# Shaping a minibinder against an Arcicella repeat protein

The target is a tetratricopeptide repeat-containing protein from Arcicella, or possibly one domain of it. Its site is largely helical, mixing hydrophobic and charged side chains.

Target sequence: MKNISGKETALQISSIQLLGQLCKEDYEKAMAIYQTKIDFLDECLKVCELNDYQTIFEEKEKYLTLHFMLKNC

The starting design, a 90-residue minibinder: MSKKEQRRAITFKVGVLFMRFLDLLSDAFEIASTPEGARLYFRARAYHDEAYRQAEAAFDRGDVEAARRVFERYSRIVEELRREYERLAA

The predicted pose of the binder on its target:
Amino acid sequence: MKNISGKETALQISSIQLLGQLCKEDYEKAMAIYQTKIDFLDECLKVCELNDYQTIFEEKEKYLTLHFMLKNC
Amino acid sequence: MSKKEQRRAITFKVGVLFMRFLDLLSDAFEIASTPEGARLYFRARAYHDEAYRQAEAAFDRGDVEAARRVFERYSRIVEELRREYERLAA
């Protein structure tokens, strides 16, 4: 399982800028990957124990942000 | 700067704004067992959700200037909430 840090977040933001400059096929792959992660985390939120909720929510919201950036750039 | 370049620049800024909100939510959650911490956490969630809705609506209609205004307004809000967190966590 990957830990999300401030440094990793900055690298992901830089990757979004690069992805916004890629060809259409690479863009669509990235969009699909983010959507798949969001969908999976949404399912996890439905069944998770209370102790895990905030951690899963934060991970989901991060992918929502990356998806939003890629969609709108 | 072209319109496309302006749109990309503000999209990046709004994304960074959302990450700042998420960092704050993570920190505020750690102190949410107190009434003040809980209040901060839920205020930050509400502001983040509203910023997201407004930014999404602006980009959906191609209104880059509205997106810039969302960024500017909510950047001030997240900075203010971060300072409140620092006071509570001190």
């Amino acid at each position: 399982m990957k830990n999300i840090s401030g440094k990793e977040t900055a690298l992901q933001i830089s990757s979004i800028q690069l992805l916004g400059q890629l060809c259409k096929e690479d863009y669509e792959k990235a969009m699909a990957i983010y959507q798949t992660k969001i969908d999976f985390l949404d399912e996890c939120l439905k069944v998770c124990e209370l102790n895990d909720y905030q951690t899963i929510f934060e991970e989901k919201e991060k992918y929502l942000t990356l998806h939003f950036m890629l969609k709108n750039c | 700067m072209s319109k496309k370049e302006q749109r990309r620049a503000i999209t990046f800024k709004v994304g960074v704004l959302f990450m700042r909100f998420l960092d704050l939510l993570s920190d505020a959650f750690e102190i949410a067992s107190t009434p003040e911490g809980a209040r901060l956490y839920f205020r930050a969630r509400a502001y983040h959700d509203e910023a997201y809705r407004q930014a999404e609506a602006a980009f959906d209609r191609g209104d880059v200037e509205a997106a810039r205004r969302v960024f500017e307004r909510y950047s001030r809000i997240v900075e203010e909430l971060r300072r409140e967190y620092e006071r509570l966590a001190a």

All structures and outcomes here are computed predictions, with no experiment behind them.

The binder's first two helices lie along the target from Q54 to the terminal C73. Binder residues V14, F18, Y52, A55 and F59 surround target F68. Each candidate is made from the running best, and its mutations carry forward only if it ranks better.

## R7K and Y52W

What do lysine in the first helix and tryptophan in the second achieve? The candidate ranks far worse. Beforehand, binder R7 hydrogen-bonds to target N72, including its backbone, and binder Y52 rests on target F68. Lysine has fewer hydrogen-bond donors and tryptophan needs more room, so either could disturb the fit, but the new complex is too uncertain to tell.

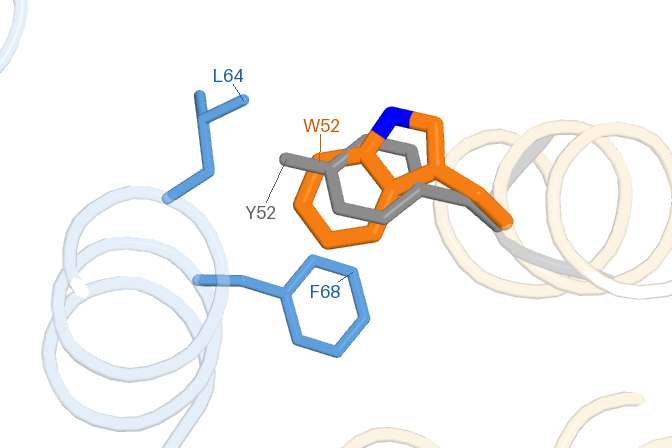
Y52W laid onto the earlier pose near target L64 and F68, with the old side chain gray, the new one orange and target residues blue. These views use one predicted model apiece and draw its polar contacts as dashes; some don't hold up in repeat predictions, and the text doesn't count them.

## V14A and F59Q

How does the binder fare with a smaller residue at 14 and a polar one at 59? It ranks far worse. Both original side chains touch target F68, from different helices, and binder F59 also meets target N72. No reliable arrangement emerges for the candidate, plausibly because the mutations together strip hydrophobic surface from around the target's ring.

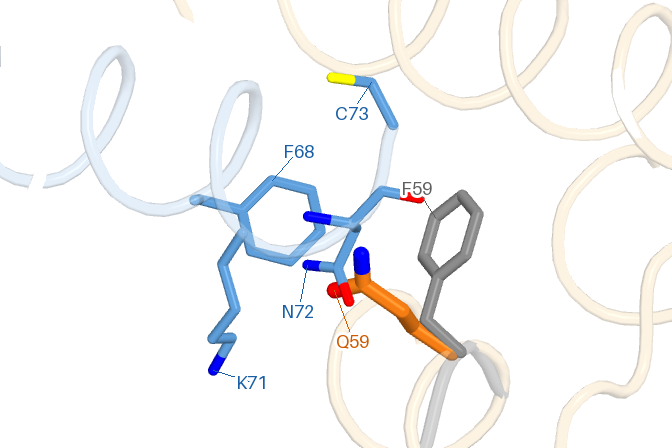
F59Q superimposed on the earlier pose, with target F68, K71, N72 and C73.

## M19F and F29W

What comes of bulkier aromatics along the first helix? This pair ranks better and becomes the running best. Where binder M19 touches target T65, F19 also reaches target Q12, K62 and L66. Binder W29 lies against target Q54, as phenylalanine does before it. The broader packing at 19 is a likely explanation, although neither mutation is tried alone.

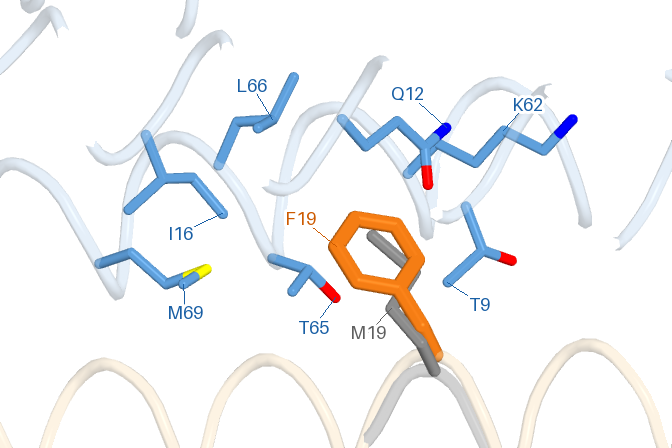
M19F among target T9, Q12, I16, K62, T65, L66 and M69.

## L22H and W29L

Where do histidine and leucine in the first helix leave the design? It ranks worse. Binder L22 contacts target E61 and K62, whereas H22 keeps only E61. Binder L29 still meets target Q54, but binder Y41 lets go of that residue, and binder S26 loses its hydrogen bond to target E58. Target E61 gains a salt bridge from binder R45, along with a like-charged neighbor in binder D49. The losses appear to outweigh the gain.

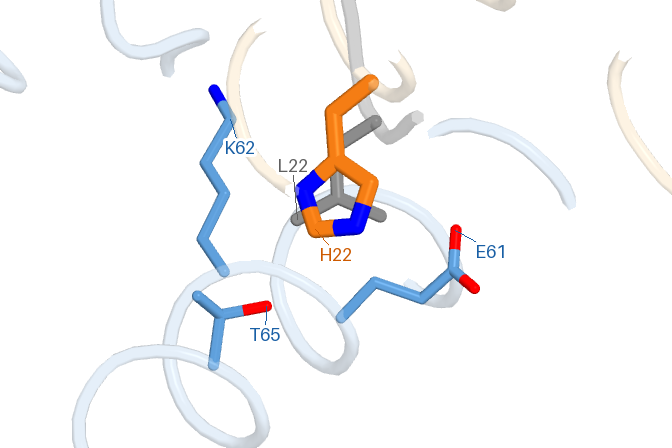
L22H beside target E61, K62 and T65.

## R7H and V16Y

What if the first helix takes histidine at 7 and tyrosine at 16? The result ranks far worse. Binder H7 merely grazes target N72, giving up arginine's hydrogen bonds. Binder V16 brushes target I13, while Y16 finds no lasting partner, and the bond from binder S26 to target E58 also goes. Histidine's shorter reach is a reasonable suspect, though tyrosine may contribute.

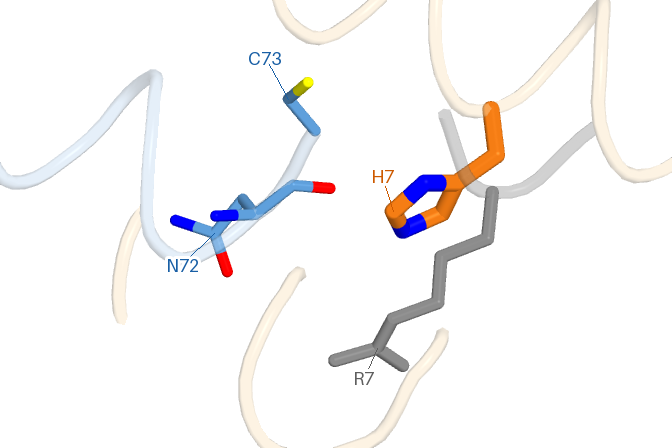
R7H next to target N72 and C73.

## W29R and F59L

What follows when arginine and leucine replace these aromatics? The candidate ranks worse. Binder R29 trades packing against target Q54 for a hydrogen bond to target T55 and a salt bridge with target E58. Binder L59 still touches target F68 and N72. Binder Y41, R45 and H48 gain contacts, but binder T11 loses target C73 and binder S26 its bond to target E58. The added polar contacts may not repay the lost aromatic surface.

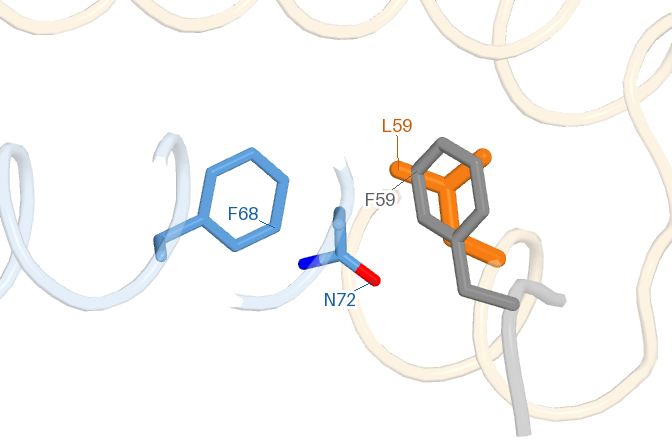
F59L alongside target F68 and N72.

## S26R and H48K

How does adding a positive charge to each interface helix play out? The design ranks better, and both mutations join the running best. Binder S26 hydrogen-bonds to target E58; R26 lies along it and forms a salt bridge. Binder H48 scarcely reaches target E61, while K48 pairs with its charge. Long cationic side chains seem to suit these glutamates, even though binder D49 now sits near target E61 and binder F19 loses target L66.

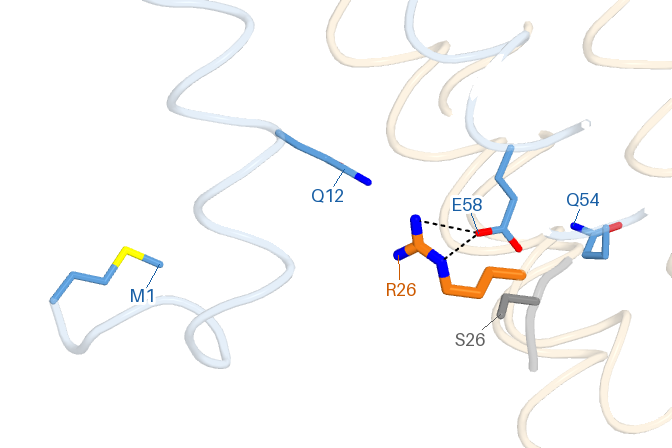
S26R with target M1, Q12, Q54 and E58.

## V14L and Y52F

Does it matter if position 14 grows and position 52 sheds its hydroxyl? The candidate ranks about the same, so the running best stays. Both new side chains retain target F68, though binder F52 drops tyrosine's contact with target L64. Binder E56 gains contact with target F68, while binder D60 loses a salt bridge to target K71. Keeping the ring's surroundings hydrophobic may explain the tolerance.

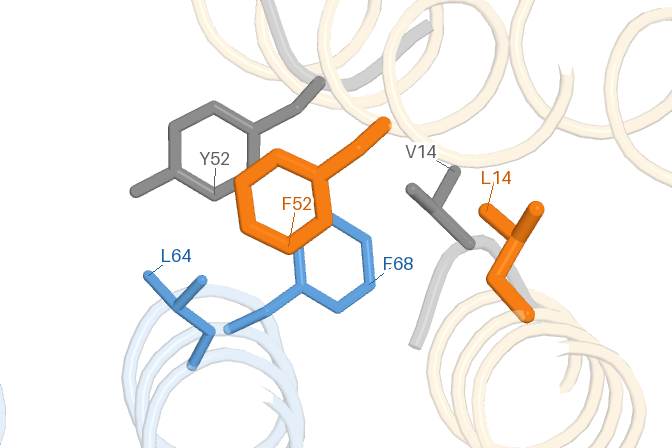
Y52F and V14L near target L64 and F68.

## Y52F and F59L

And if Y52F comes with leucine at 59, further along the second helix? This combination ranks worse. Binder position 52 still meets target L64 and F68, and position 59 still meets target F68 and N72, so the contacts do not explain it. Both candidates containing F59L fall behind, hinting that an aromatic ring fits better there.

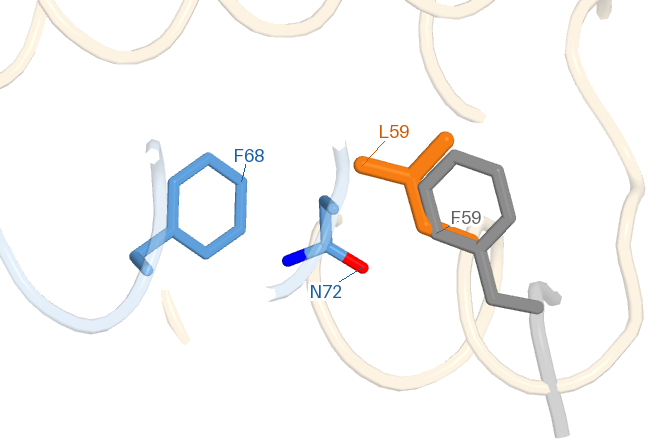
F59L facing target F68 and N72.

## T11I and G15R

What happens with isoleucine and arginine a turn apart in the first helix? The design ranks far worse. Binder T11 nestles against target M69, N72 and C73 and hydrogen-bonds to the N72 backbone, while binder G15 skims target T65 and M69. The candidate cannot be placed with confidence. Isoleucine lacks threonine's hydroxyl, and arginine may crowd the space glycine leaves open.

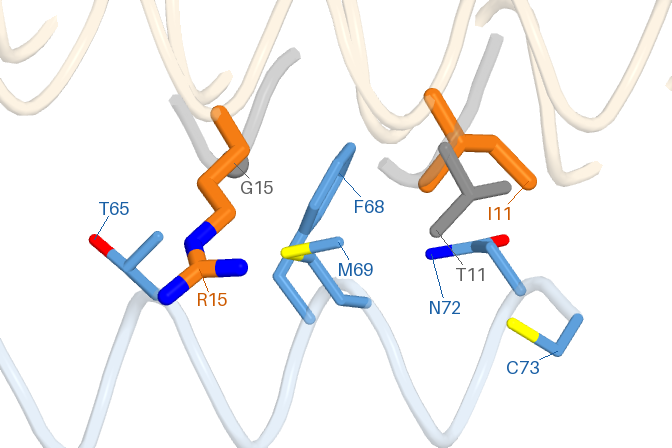
T11I and G15R with target T65, F68, M69, N72 and C73.

## W29H and Y52V

How do smaller side chains at 29 and 52 compare? Together they rank worse. Binder H29 preserves the contact with target Q54, but V52 has no stable contact in place of tyrosine's with target L64 and F68. Binder R45 loses a hydrogen bond to target Y53, and binder E56 its salt bridge to target K71. Despite some packing gained elsewhere, valine looks too short for this position.

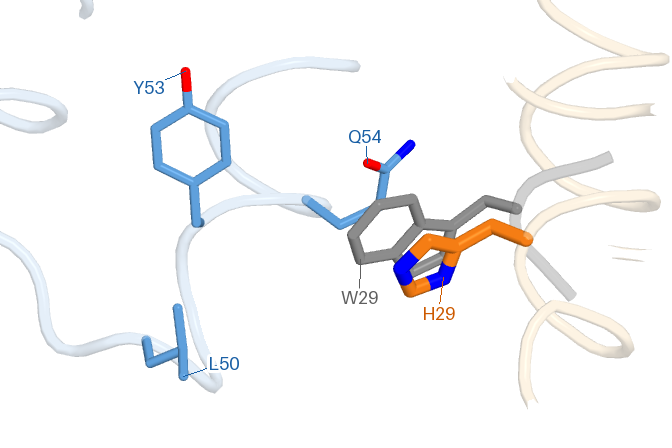
W29H beside target L50, Y53 and Q54.

## T11I and W29P

What does T11I do in the company of proline at 29? The candidate ranks far worse. It has no trustworthy pose, so only the old contacts offer clues. Isoleucine cannot supply binder T11's hydroxyl to the backbone of target N72. Proline removes the ring lying on target Q54 and may distort the first helix. Both T11I candidates fare badly, but each carries another potentially disruptive mutation.

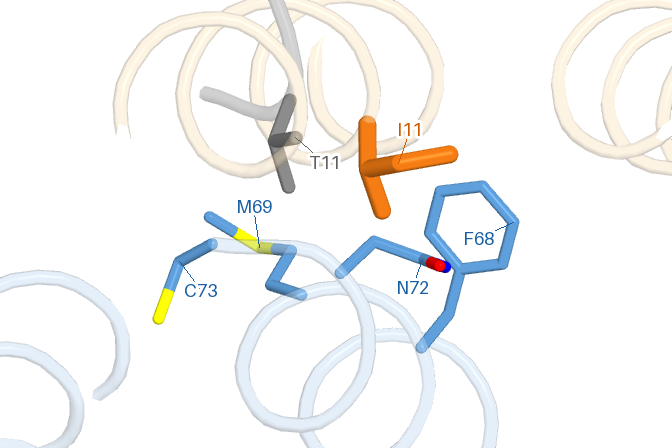
T11I overlaid on the earlier pose, near target F68, M69, N72 and C73.

## L22Q and E56M

What is the effect of making 22 polar and 56 nonpolar? The pair ranks worse. Binder Q22 keeps leucine's contact with target E61 and adds hydrogen bonds to that residue's backbone and to target T65. In the second helix, M56 touches target F68 and K71 but forfeits glutamate's salt bridge with K71. That loss, or the cost of burying an amide, may exceed what the new bonds return.

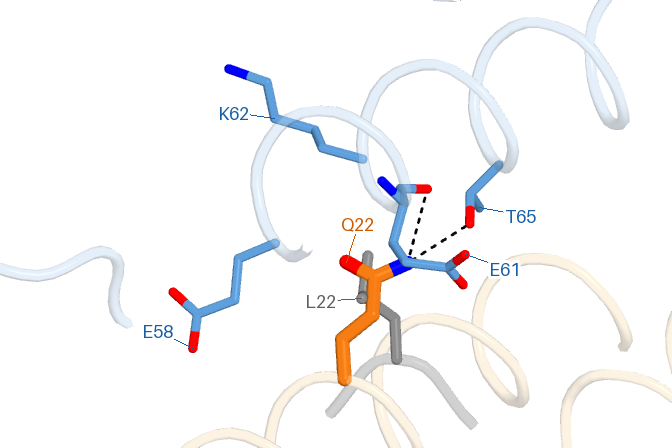
L22Q among target E58, E61, K62 and T65.

## E56R and R82Q

How does reversing the charge at 56 and neutralizing 82 turn out? It ranks worse. Binder E56's salt bridge with target K71 gives way to neighboring positive charges. Position 82, in the binder's third helix, has no persistent target contact with either side chain. The charge reversal is therefore the likelier cause, consistent with the E56M candidate.

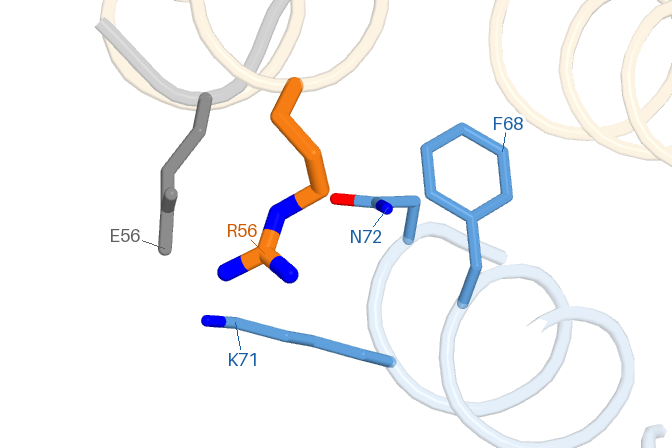
E56R near target F68, K71 and N72.

## R8H and Y52H

What about a histidine in each interface helix? This candidate ranks far worse. In the running best, binder R8 leans on target C73 and binder Y52 covers target L64 and F68. Histidine is shorter than either and may fill neither space, but without a dependable model of the new complex, the effects cannot be separated.

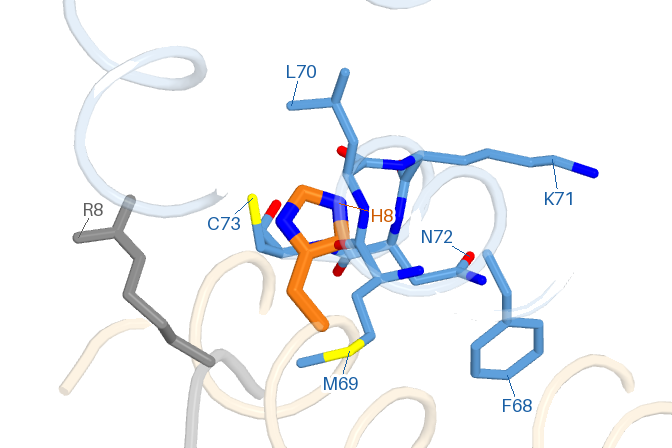
R8H placed on the earlier pose, with target F68, M69, L70, K71, N72 and C73.

## L22Y and D23L

How does the first helix take adjacent tyrosine and leucine mutations? The design ranks far worse. Binder L22 sits against target E61, while binder D23 has no regular target partner. The candidate's placement is unresolved. Tyrosine may be too bulky at 22, although losing the charge at 23 could also matter.

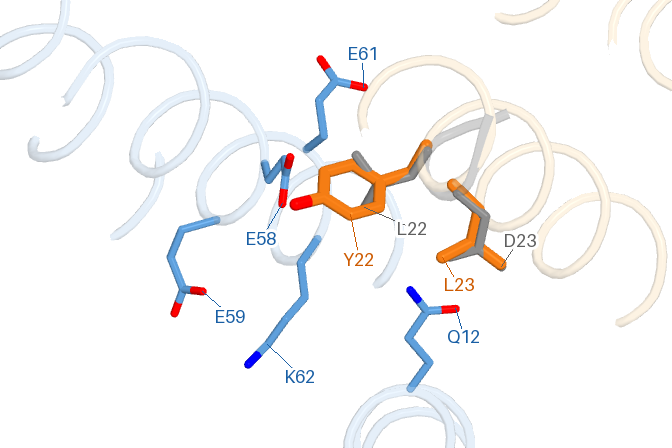
L22Y and D23L set onto the earlier pose, with target Q12, E58, E59, E61 and K62.

## F21Y and L22I

What results from a hydroxyl at 21 and different branching at 22? The candidate ranks better and becomes the running best. Binder I22 contacts target E58, E61 and K62, where leucine at this stage meets only E61. Position 21 holds no steady contact either way, and binder F12 gains one with target Q17. Isoleucine probably fits the carbon stems of the charged side chains more closely, though an indirect contribution from F21Y remains possible.

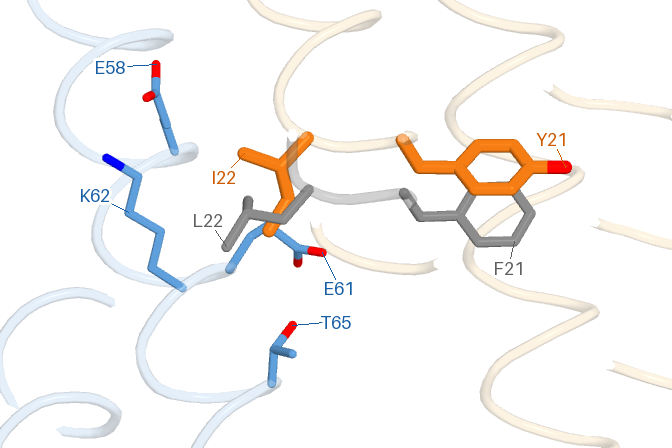
L22I and F21Y with target E58, E61, K62 and T65.

## The resulting design

The overall best carries M19F, F21Y, L22I, S26R, F29W and H48K. It ranks far better than the start, and its interface is predicted with confidence.

Final sequence: MSKKEQRRAITFKVGVLFFRYIDLLRDAWEIASTPEGARLYFRARAYKDEAYRQAEAAFDRGDVEAARRVFERYSRIVEELRREYERLAA

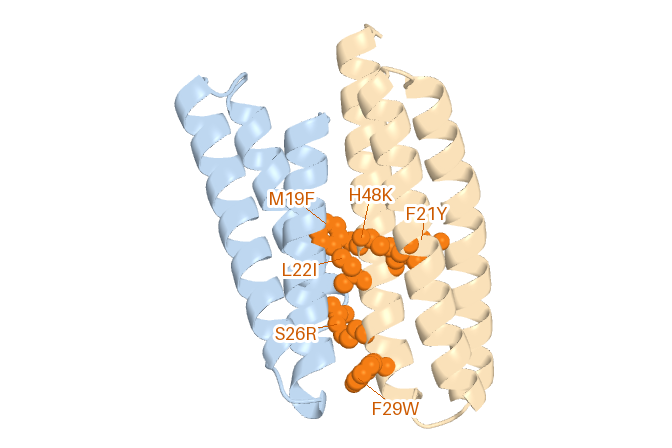
The final complex, with the target pale blue, the binder pale orange and side chains that differ from the start as orange spheres.

## What this target wants from a binder

The predictions favor a hydrophobic enclosure for target F68, built from binder V14, F18, Y52, A55 and F59, preferably with six-membered aromatic rings at 52 and 59. Nearby, they favor keeping binder R7 and T11, which hydrogen-bond to the backbone of target N72.

Further along, the preferred packing comes from binder F19 against target T9, K62 and T65, a branched aliphatic residue at 22, and binder W29 against target L50, Y53 and Q54. Complementary charges complete the modelled interface: binder R26 with target E58, binder K48 with target E61, and binder E56 with target K71.

The predictions disfavor candidates that shrink the enclosure around target F68, replace binder R7 or T11, put polar or aromatic residues at 22, give up tryptophan at 29, or remove the negative charge at 56. Because the mutations come in pairs, each of these single-position preferences remains an inference.